Reading the interface of a gluconokinase minibinder

The target is gluconokinase from a Rhodospirillaceae bacterium: MIIIIMGVSGSGKTTIGIELSKKLGFRFLEGDDFHPPENIIKMKNGVALTDQDRMPWLKTIVSKCEHEIKKGNDLVIACSALKKSYRLVLNNGFEHRFIHLKGDITTIKNRMLGRDHFMPIQLIDSQFATLETPSKDENSISIDIKLPVNNQIEEIVSHLNLTRPVC

The starting design is a helical minibinder: MAEKIKEEMAELVRQIAELMERMFVLGRGKKAKFVEIEYANRDLPPEEQRKIFAEDPTLLKLFDIYMEKRRLYKRYAALEEELAAQ

Modelled complex:
Amino acid sequence: MIIIIMGVSGSGKTTIGIELSKKLGFRFLEGDDFHPPENIIKMKNGVALTDQDRMPWLKTIVSKCEHEIKKGNDLVIACSALKKSYRLVLNNGFEHRFIHLKGDITTIKNRMLGRDHFMPIQLIDSQFATLETPSKDENSISIDIKLPVNNQIEEIVSHLNLTRPVC
Amino acid sequence: MAEKIKEEMAELVRQIAELMERMFVLGRGKKAKFVEIEYANRDLPPEEQRKIFAEDPTLLKLFDIYMEKRRLYKRYAALEEELAAQ
Repeated sequence: MIIIIMGVSGSGKTTIGIELSKKLGFRFLEGDDFHPPENIIKMKNGVALTDQDRMPWLKTIVSKCEHEIKKGNDLVIACSALKKSYRLVLNNGFEHRFIHLKGDITTIKNRMLGRDHFMPIQLIDSQFATLETPSKDENSISIDIKLPVNNQIEEIVSHLNLTRPVC
Repeated sequence: MAEKIKEEMAELVRQIAELMERMFVLGRGKKAKFVEIEYANRDLPPEEQRKIFAEDPTLLKLFDIYMEKRRLYKRYAALEEELAAQ
């Protein structure tokens, strides 16, 4: 099983992903660790990534997922996954759930300024413009980032229990 | 007065953005570990937090940048409140 914590930079994907992985006994993967050097240079300079820039990155994440699933591991992954086309690649036929950490742009910008966020602030407007909110048919829920972390985790766990696969 | 407050707020955002760029570059491959340690220890006094980060020279450098970023943000937030009171 693969749980993808998605959302724009500054939504808390890494914190929620780590805490959820501890709660479930799942392994955690930080999607930002798998960007090729070309993408790192663009993001450092505040240049938005294109779909073409993201595709090798997404395929690397899928490859890591395949490796872990073959080892018998379940995963929590922090990955922005802003477009439906990206989510289709990440899905890759695995049993999966998308968890959208949802917040308004003002809340997100203030968090990026005041917290331990690693993404350059210039990229946030592009991420909101790119975001295609997950539809109900994508095995997804939205979680309000204004909730305390423990409450966000409990909502996610409750959702997972209600949507357990048959058998 | 409001114009001077807005000018200082804009300069603080520029300085914070520069610190964020330094964290982005320096923190490659270290983000998850830094976030985990910060979240688990955020209620400790800063000098106690620093000792925990000191086990890894890169994490320690990230922590010092992060603490300066937080100092600048506290000033920004205070100015934002002052502006809203006008």

The binder's first helix lies against target Ile40, Met43, Lys44 and the stretch from Met112 to Ile121. Its second helix reaches target Thr14, Thr15, Ile18 and the acidic Glu30 and Asp32, while its fourth runs beside target Leu113 to Asp116. All structures and binding effects here come from evaluating computer models, not from measurement. Substitutions always refer to the binder, and each design builds on the current lead, initially the starting sequence.

In the first helix, binder Val13 has no steady partner and Met20 rests on target Met112 and Ile121. In the fourth, Arg70 grazes target Gly114. Does V13E+M20F+R70L reduce predicted affinity? No, it stays about the same, and the lead is unchanged. Phe20 lies against target Met43, Lys44 and Phe118 to Pro120, Leu70 meets target Arg115, and Glu13 finds no partner. Binder Tyr39 and Tyr66 each lose a contact, so gains and losses may cancel.

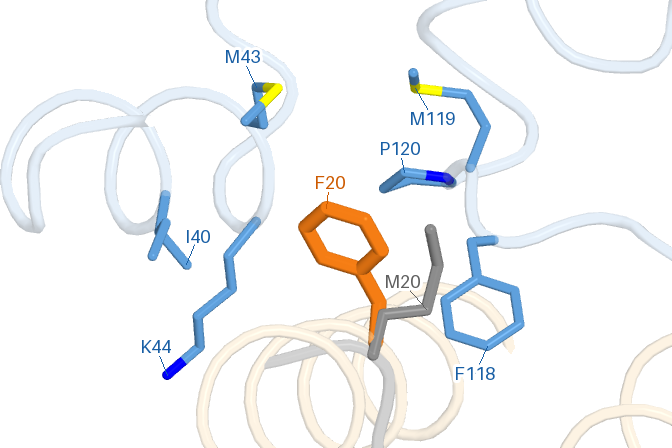
M20F near target Met43, Lys44 and Phe118 to Pro120, with the old binder overlaid on the new pose and the old side chain gray, the new orange and target residues blue. Here and below, any dashes link polar atoms that lie close in one sampled model; the text counts only contacts that most of the models share.

Binder Phe24 covers target Ile40, Met43, Lys44 and Phe118 to Pro120. In the fourth helix, Lys69 hydrogen-bonds to the backbone of target Met112, Leu113 and Arg115, while Lys74 is unengaged. Is predicted binding up, down or flat after F24M+K69Q+K74R? Up, and this becomes the current lead. Met24 keeps only target Ile40 and Met43, while Gln69 and Arg74 brush target His117 and Leu113, respectively. Elsewhere, binder Glu21 pairs with target Lys44 and Gly29 bonds to target Asp33. The benefit may come from the binder settling differently.

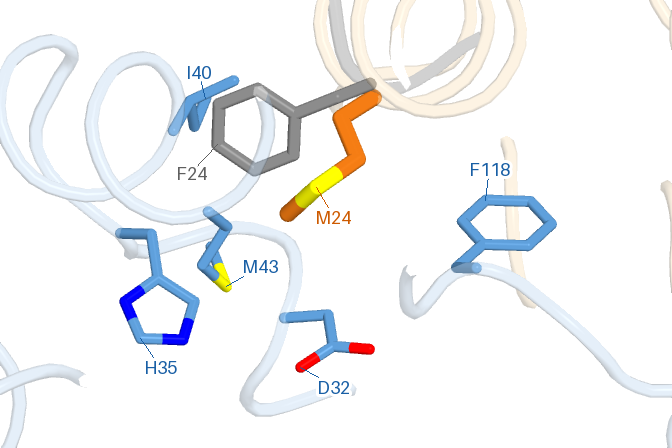
F24M near target Ile40, Met43 and Phe118, with the old binder overlaid on the new pose.

Binder Ala17 now touches target Lys44, and Met20 lies on target Met43, Lys44 and Phe118. How does A17G+M20F alter the modelled interaction? It enhances it, and both substitutions are kept. Phe20 retains those partners and adds target Met119, while Gly17 makes only glancing contact. A broad ring plausibly suits this largely nonpolar patch, and glycine may give it room, though neither change is tested alone.

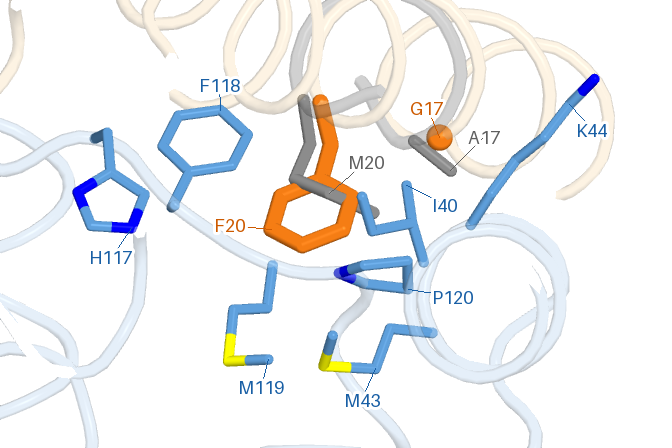
M20F and A17G near target Met43, Lys44, Phe118 and Met119.

Binder Glu21 touches target Ile40 and forms a salt bridge with Lys44, Gly27 skims target Asp33, and Val35 sits against target Thr14, Thr15 and Ile18. What is the expected effect of E21D+G27R+V35L? Much weaker binding, so the lead stands. The model cannot place this binder reliably, leaving the cause open. Aspartate shortens the reach toward Lys44, while arginine and leucine add bulk where space may be limited.

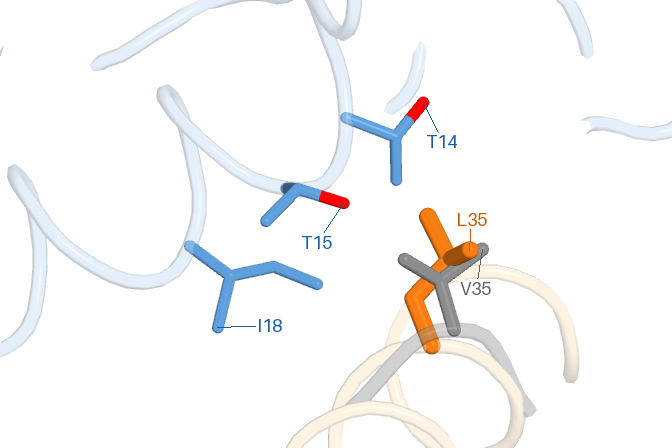
V35L near target Thr14, Thr15 and Ile18, overlaid on the earlier design's pose.

Binder Arg28, in the loop after the first helix, hydrogen-bonds to the backbone of target Asp33 and His35. Ile16 lightly touches target Pro120, as Gln69 does target His117 and Phe118. Does I16D+R28W+Q69N give better predicted affinity than the current lead? No, poorer, and it is dropped. Asp16 gains a backbone bond to target Ile121, but Asn69 loses touch and Trp28 bonds only to Asp33. Tryptophan probably cannot replace arginine's ability to bridge separate backbone groups.

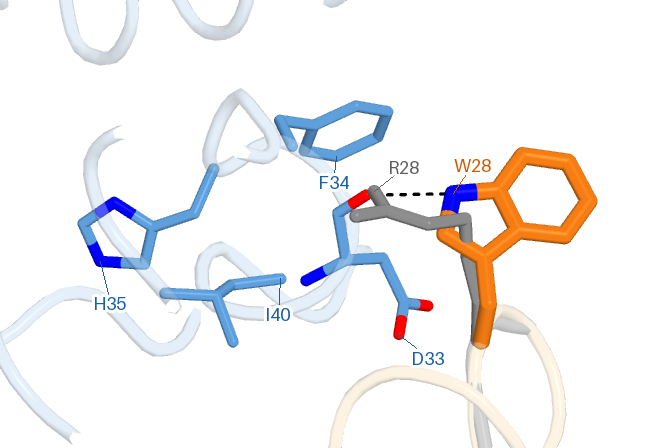
R28W near target Asp33 and His35.

Binder Ile16 still just reaches target Pro120, and Arg70 hydrogen-bonds to the backbone of target Gly114. True or false: I16L+R70F boosts predicted affinity? False; it stays roughly level and the lead remains. Leu16 meets target Ile121, and Phe70 rests on target Leu113 and Gly114. Nonpolar contact may make up for the lost hydrogen bond.

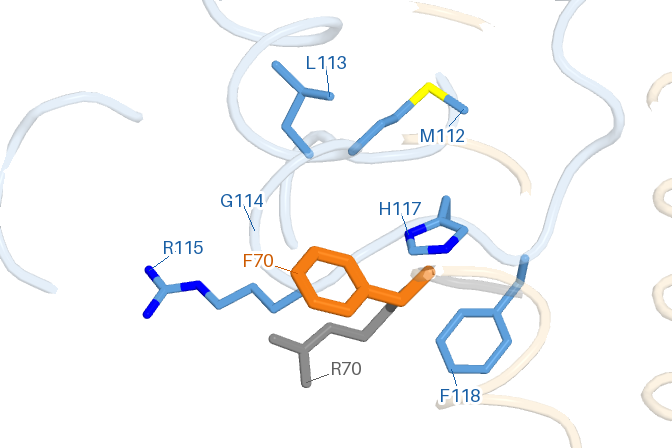
R70F near target Leu113 and Gly114.

Binder Arg28 holds the backbone of target Asp33 and His35, Arg74 holds that of target Leu113, and loop residue Arg42 sits near the like-charged target Arg115. Does R28L+R42D+R74Y reduce predicted affinity? Yes, sharply, and it is discarded. Asp42 forms a salt bridge with Arg115, but Leu28 only grazes Asp33, and Tyr74 touches Leu113 without the hydrogen bond. The lost backbone bonds seem to outweigh the improved charge pairing.

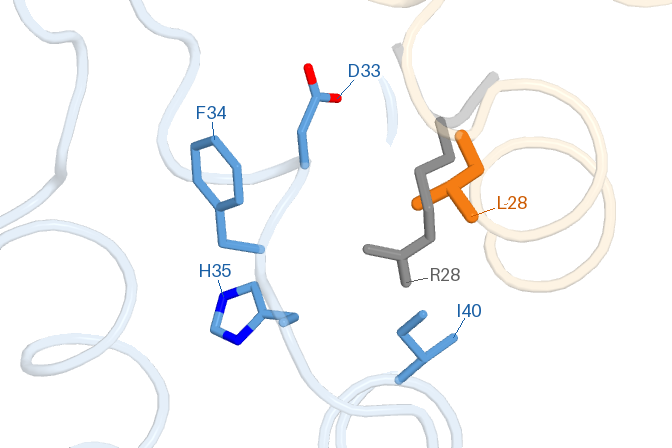
R28L near target Asp33 and His35.

Binder Phe20 spans target Met43, Lys44, Phe118 and Met119, while Ile16 and Gly17 both skim target Pro120. Where does predicted binding go after I16M+G17S+F20A: up, down or nowhere? Far down, leaving the lead in place. Ser17 hydrogen-bonds to target Gln122, but Met16 has no steady partner and Ala20 reaches only Pro120. A methyl group probably leaves much of the ring's patch uncovered.

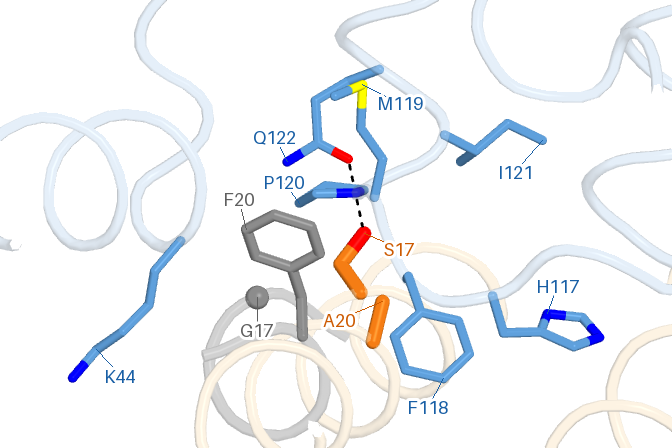
F20A and G17S near target Lys44, Phe118 to Pro120 and Gln122.

Take the same binder Ile16 and Phe20, together with Val35 on target Thr14, Thr15 and Ile18. What does I16M+F20A+V35K do to the modelled interaction? It greatly diminishes it, and nothing is kept. Met16 finds target Ile121, and Lys35 trades Thr15 and Ile18 for target Phe118 and a salt bridge with Asp116. Ala20 again touches only Pro120, suggesting that these additions cannot repay the missing ring.

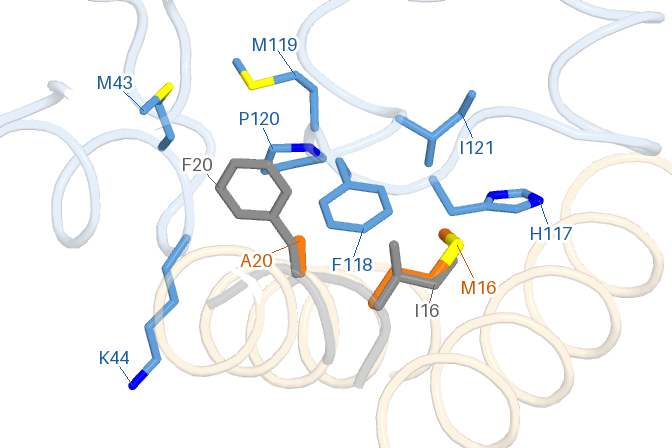
F20A and I16M near target Met43, Lys44 and Phe118 to Ile121.

Binder Val13 brushes target Gln122, Met23 has no steady partner, and Arg70 bonds to the backbone of target Gly114. What should we expect from V13L+M23F+R70L? Stronger predicted binding, making this the current lead. Leu13 settles against Gln122, Phe23 meets target Phe118, and Leu70 lies on target Leu113 and Arg115. Binder Phe20 also reaches target Ile40. Broader nonpolar contact is the likely benefit, though R70L appeared earlier in a design predicted to bring no gain.

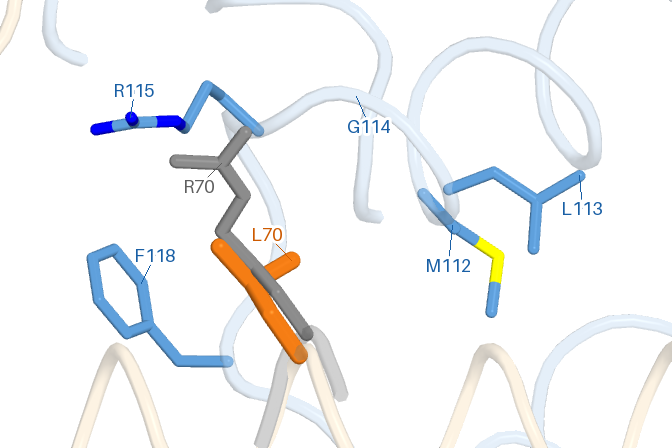
R70L near target Leu113, Gly114 and Arg115.

Binder Leu13 rests on target Gln122, Met24 on target Asp32 and Ile40, and Phe20 across target Ile40, Met43, Lys44 and Phe118 to Pro120. Does L13E+F20A+M24W improve on the current lead's predicted affinity? No, it is far poorer and is set aside. No dependable pose emerges, so the new contacts are unknown. Removing the ring is again a suspect, and a larger ring one helical turn away does not rescue the design.

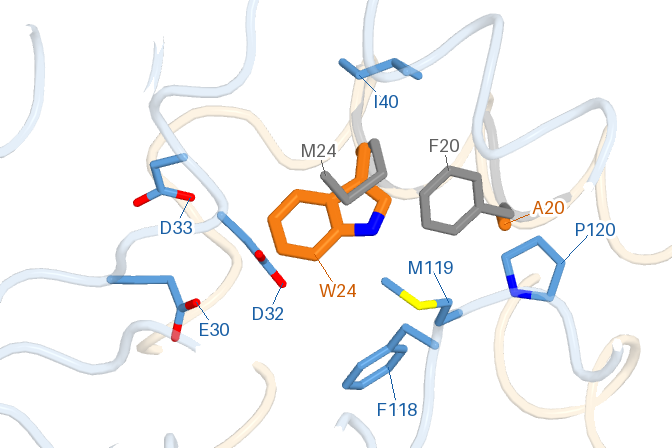
F20A and M24W near target Asp32, Ile40 and Phe118 to Pro120, overlaid on the earlier design's pose.

Binder Glu18 and Glu21 both form salt bridges with target Lys44, and Met24 touches target Asp32 and Ile40. True or false: E18L+E21K+M24L raises predicted affinity? False; it falls steeply, and the lead stays. The binder's placement is uncertain, but the chemistry suggests a reason: Lys44 loses its acidic partners and may face a positive charge instead.

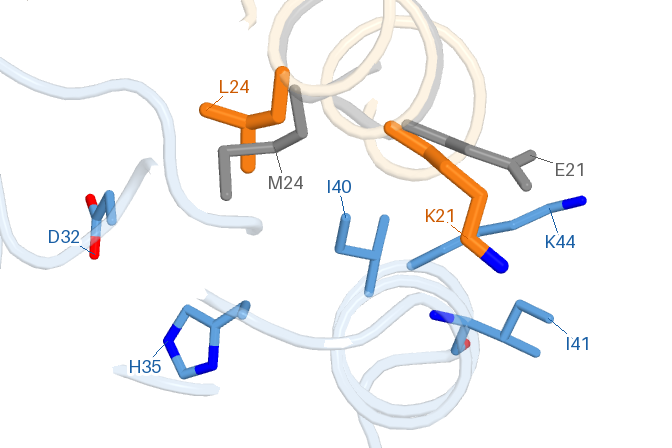
M24L and E21K near target Asp32, Ile40 and Lys44, overlaid on the earlier design's pose.

Binder Phe20 and, from the second helix, Phe34 both contact target Phe118. Does F20S+F34L weaken predicted binding? Yes, greatly, so neither change is carried forward. Ser20 keeps only target Pro120, Leu34 hardly reaches Phe118, and the salt bridge from binder Glu18 to target Lys44 disappears. Smaller side chains probably leave Phe118 and its neighbours poorly covered.

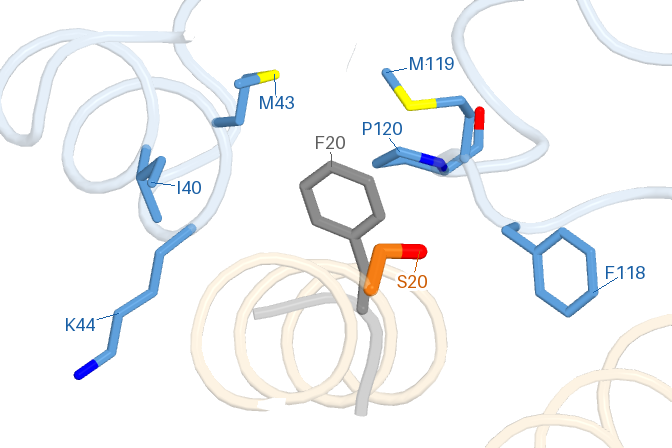
F20S near target Ile40, Met43, Lys44 and Phe118 to Pro120.

Binder Lys30 grazes target Asp33, Lys31 touches target Phe118 and forms salt bridges with Glu30 and Asp32, and Tyr39 rests on target Thr15 and Val149. Is predicted binding up, down or flat with K30L+K31R+Y39F? Down by a wide margin, and the lead holds. Phe39 keeps the same partners and Leu30 has none. Arg31 loses its salt bridges and only brushes Asp33, while binder Phe34 leaves Phe118. Arginine preserves the charge, but its larger tip may not fit where lysine's does.

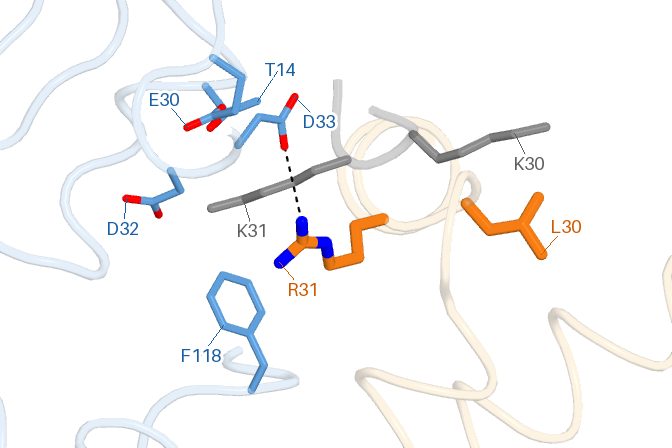
K31R and K30L near target Glu30, Asp32, Asp33 and Phe118.

Binder Ile16 lies on target Pro120, Ala32 in the second helix on target Phe28, and Leu70 on target Leu113 and Arg115. How does I16M+A32E+L70Y alter the predicted interaction? It diminishes it severely, and the design is dropped. Without a trustworthy pose, contacts cannot explain this. One possibility is that Glu32 forces a larger, charged group against Phe28, close to the target's own acids.

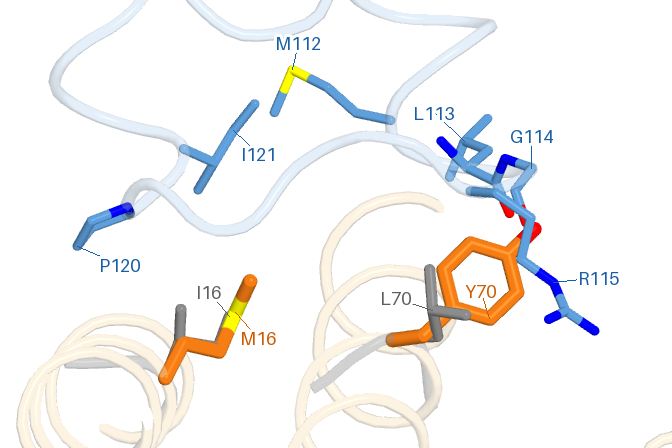
L70Y and I16M near target Leu113, Arg115 and Pro120, overlaid on the earlier design's pose.

The best design overall carries V13L+A17G+M20F+M23F+F24M+K69Q+R70L+K74R. It has a confidently modelled interface and is predicted to bind far better than the start.

Its sequence is: MAEKIKEEMAELLRQIGELFERFMVLGRGKKAKFVEIEYANRDLPPEEQRKIFAEDPTLLKLFDIYMEQLRLYRRYAALEEELAAQ

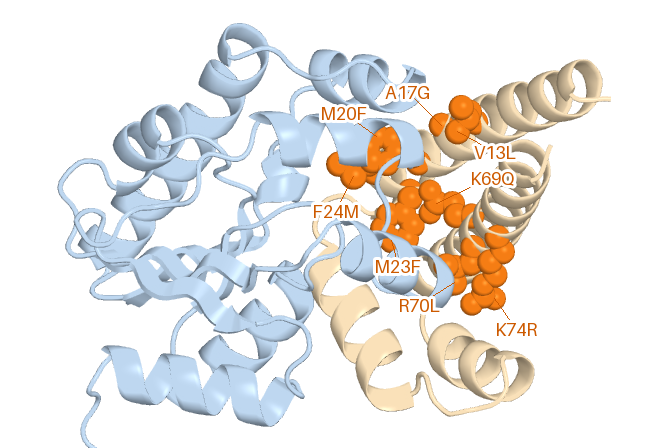
The final complex, with the target pale blue, the binder pale orange and side chains that differ from the start as orange spheres.

The predictions favor a large nonpolar side chain at binder position 20, with phenylalanine covering target Ile40, Met43, Lys44 and Phe118 to Pro120. Binder Phe23 and Phe34 help surround target Phe118, while Leu13, Met24 and Leu70 extend the contact. On the second helix, the favored designs keep a small Ala32 against target Phe28 and a compact Val35 against target Thr14, Thr15 and Ile18.

Around this core, they favor precisely placed polar groups: binder Glu18 and Glu21 for target Lys44, Lys31 for target Glu30 and Asp32, Arg28 for the backbone of target Asp33 and His35, and Arg74 for that of target Leu113. They argue against shrinking position 20, removing the acids facing Lys44, replacing Arg28 with a hydrophobic residue, or assuming that arginine can stand in for Lys31. Because substitutions always came in groups, each preference is an inference, with the need for bulk at position 20 the best supported.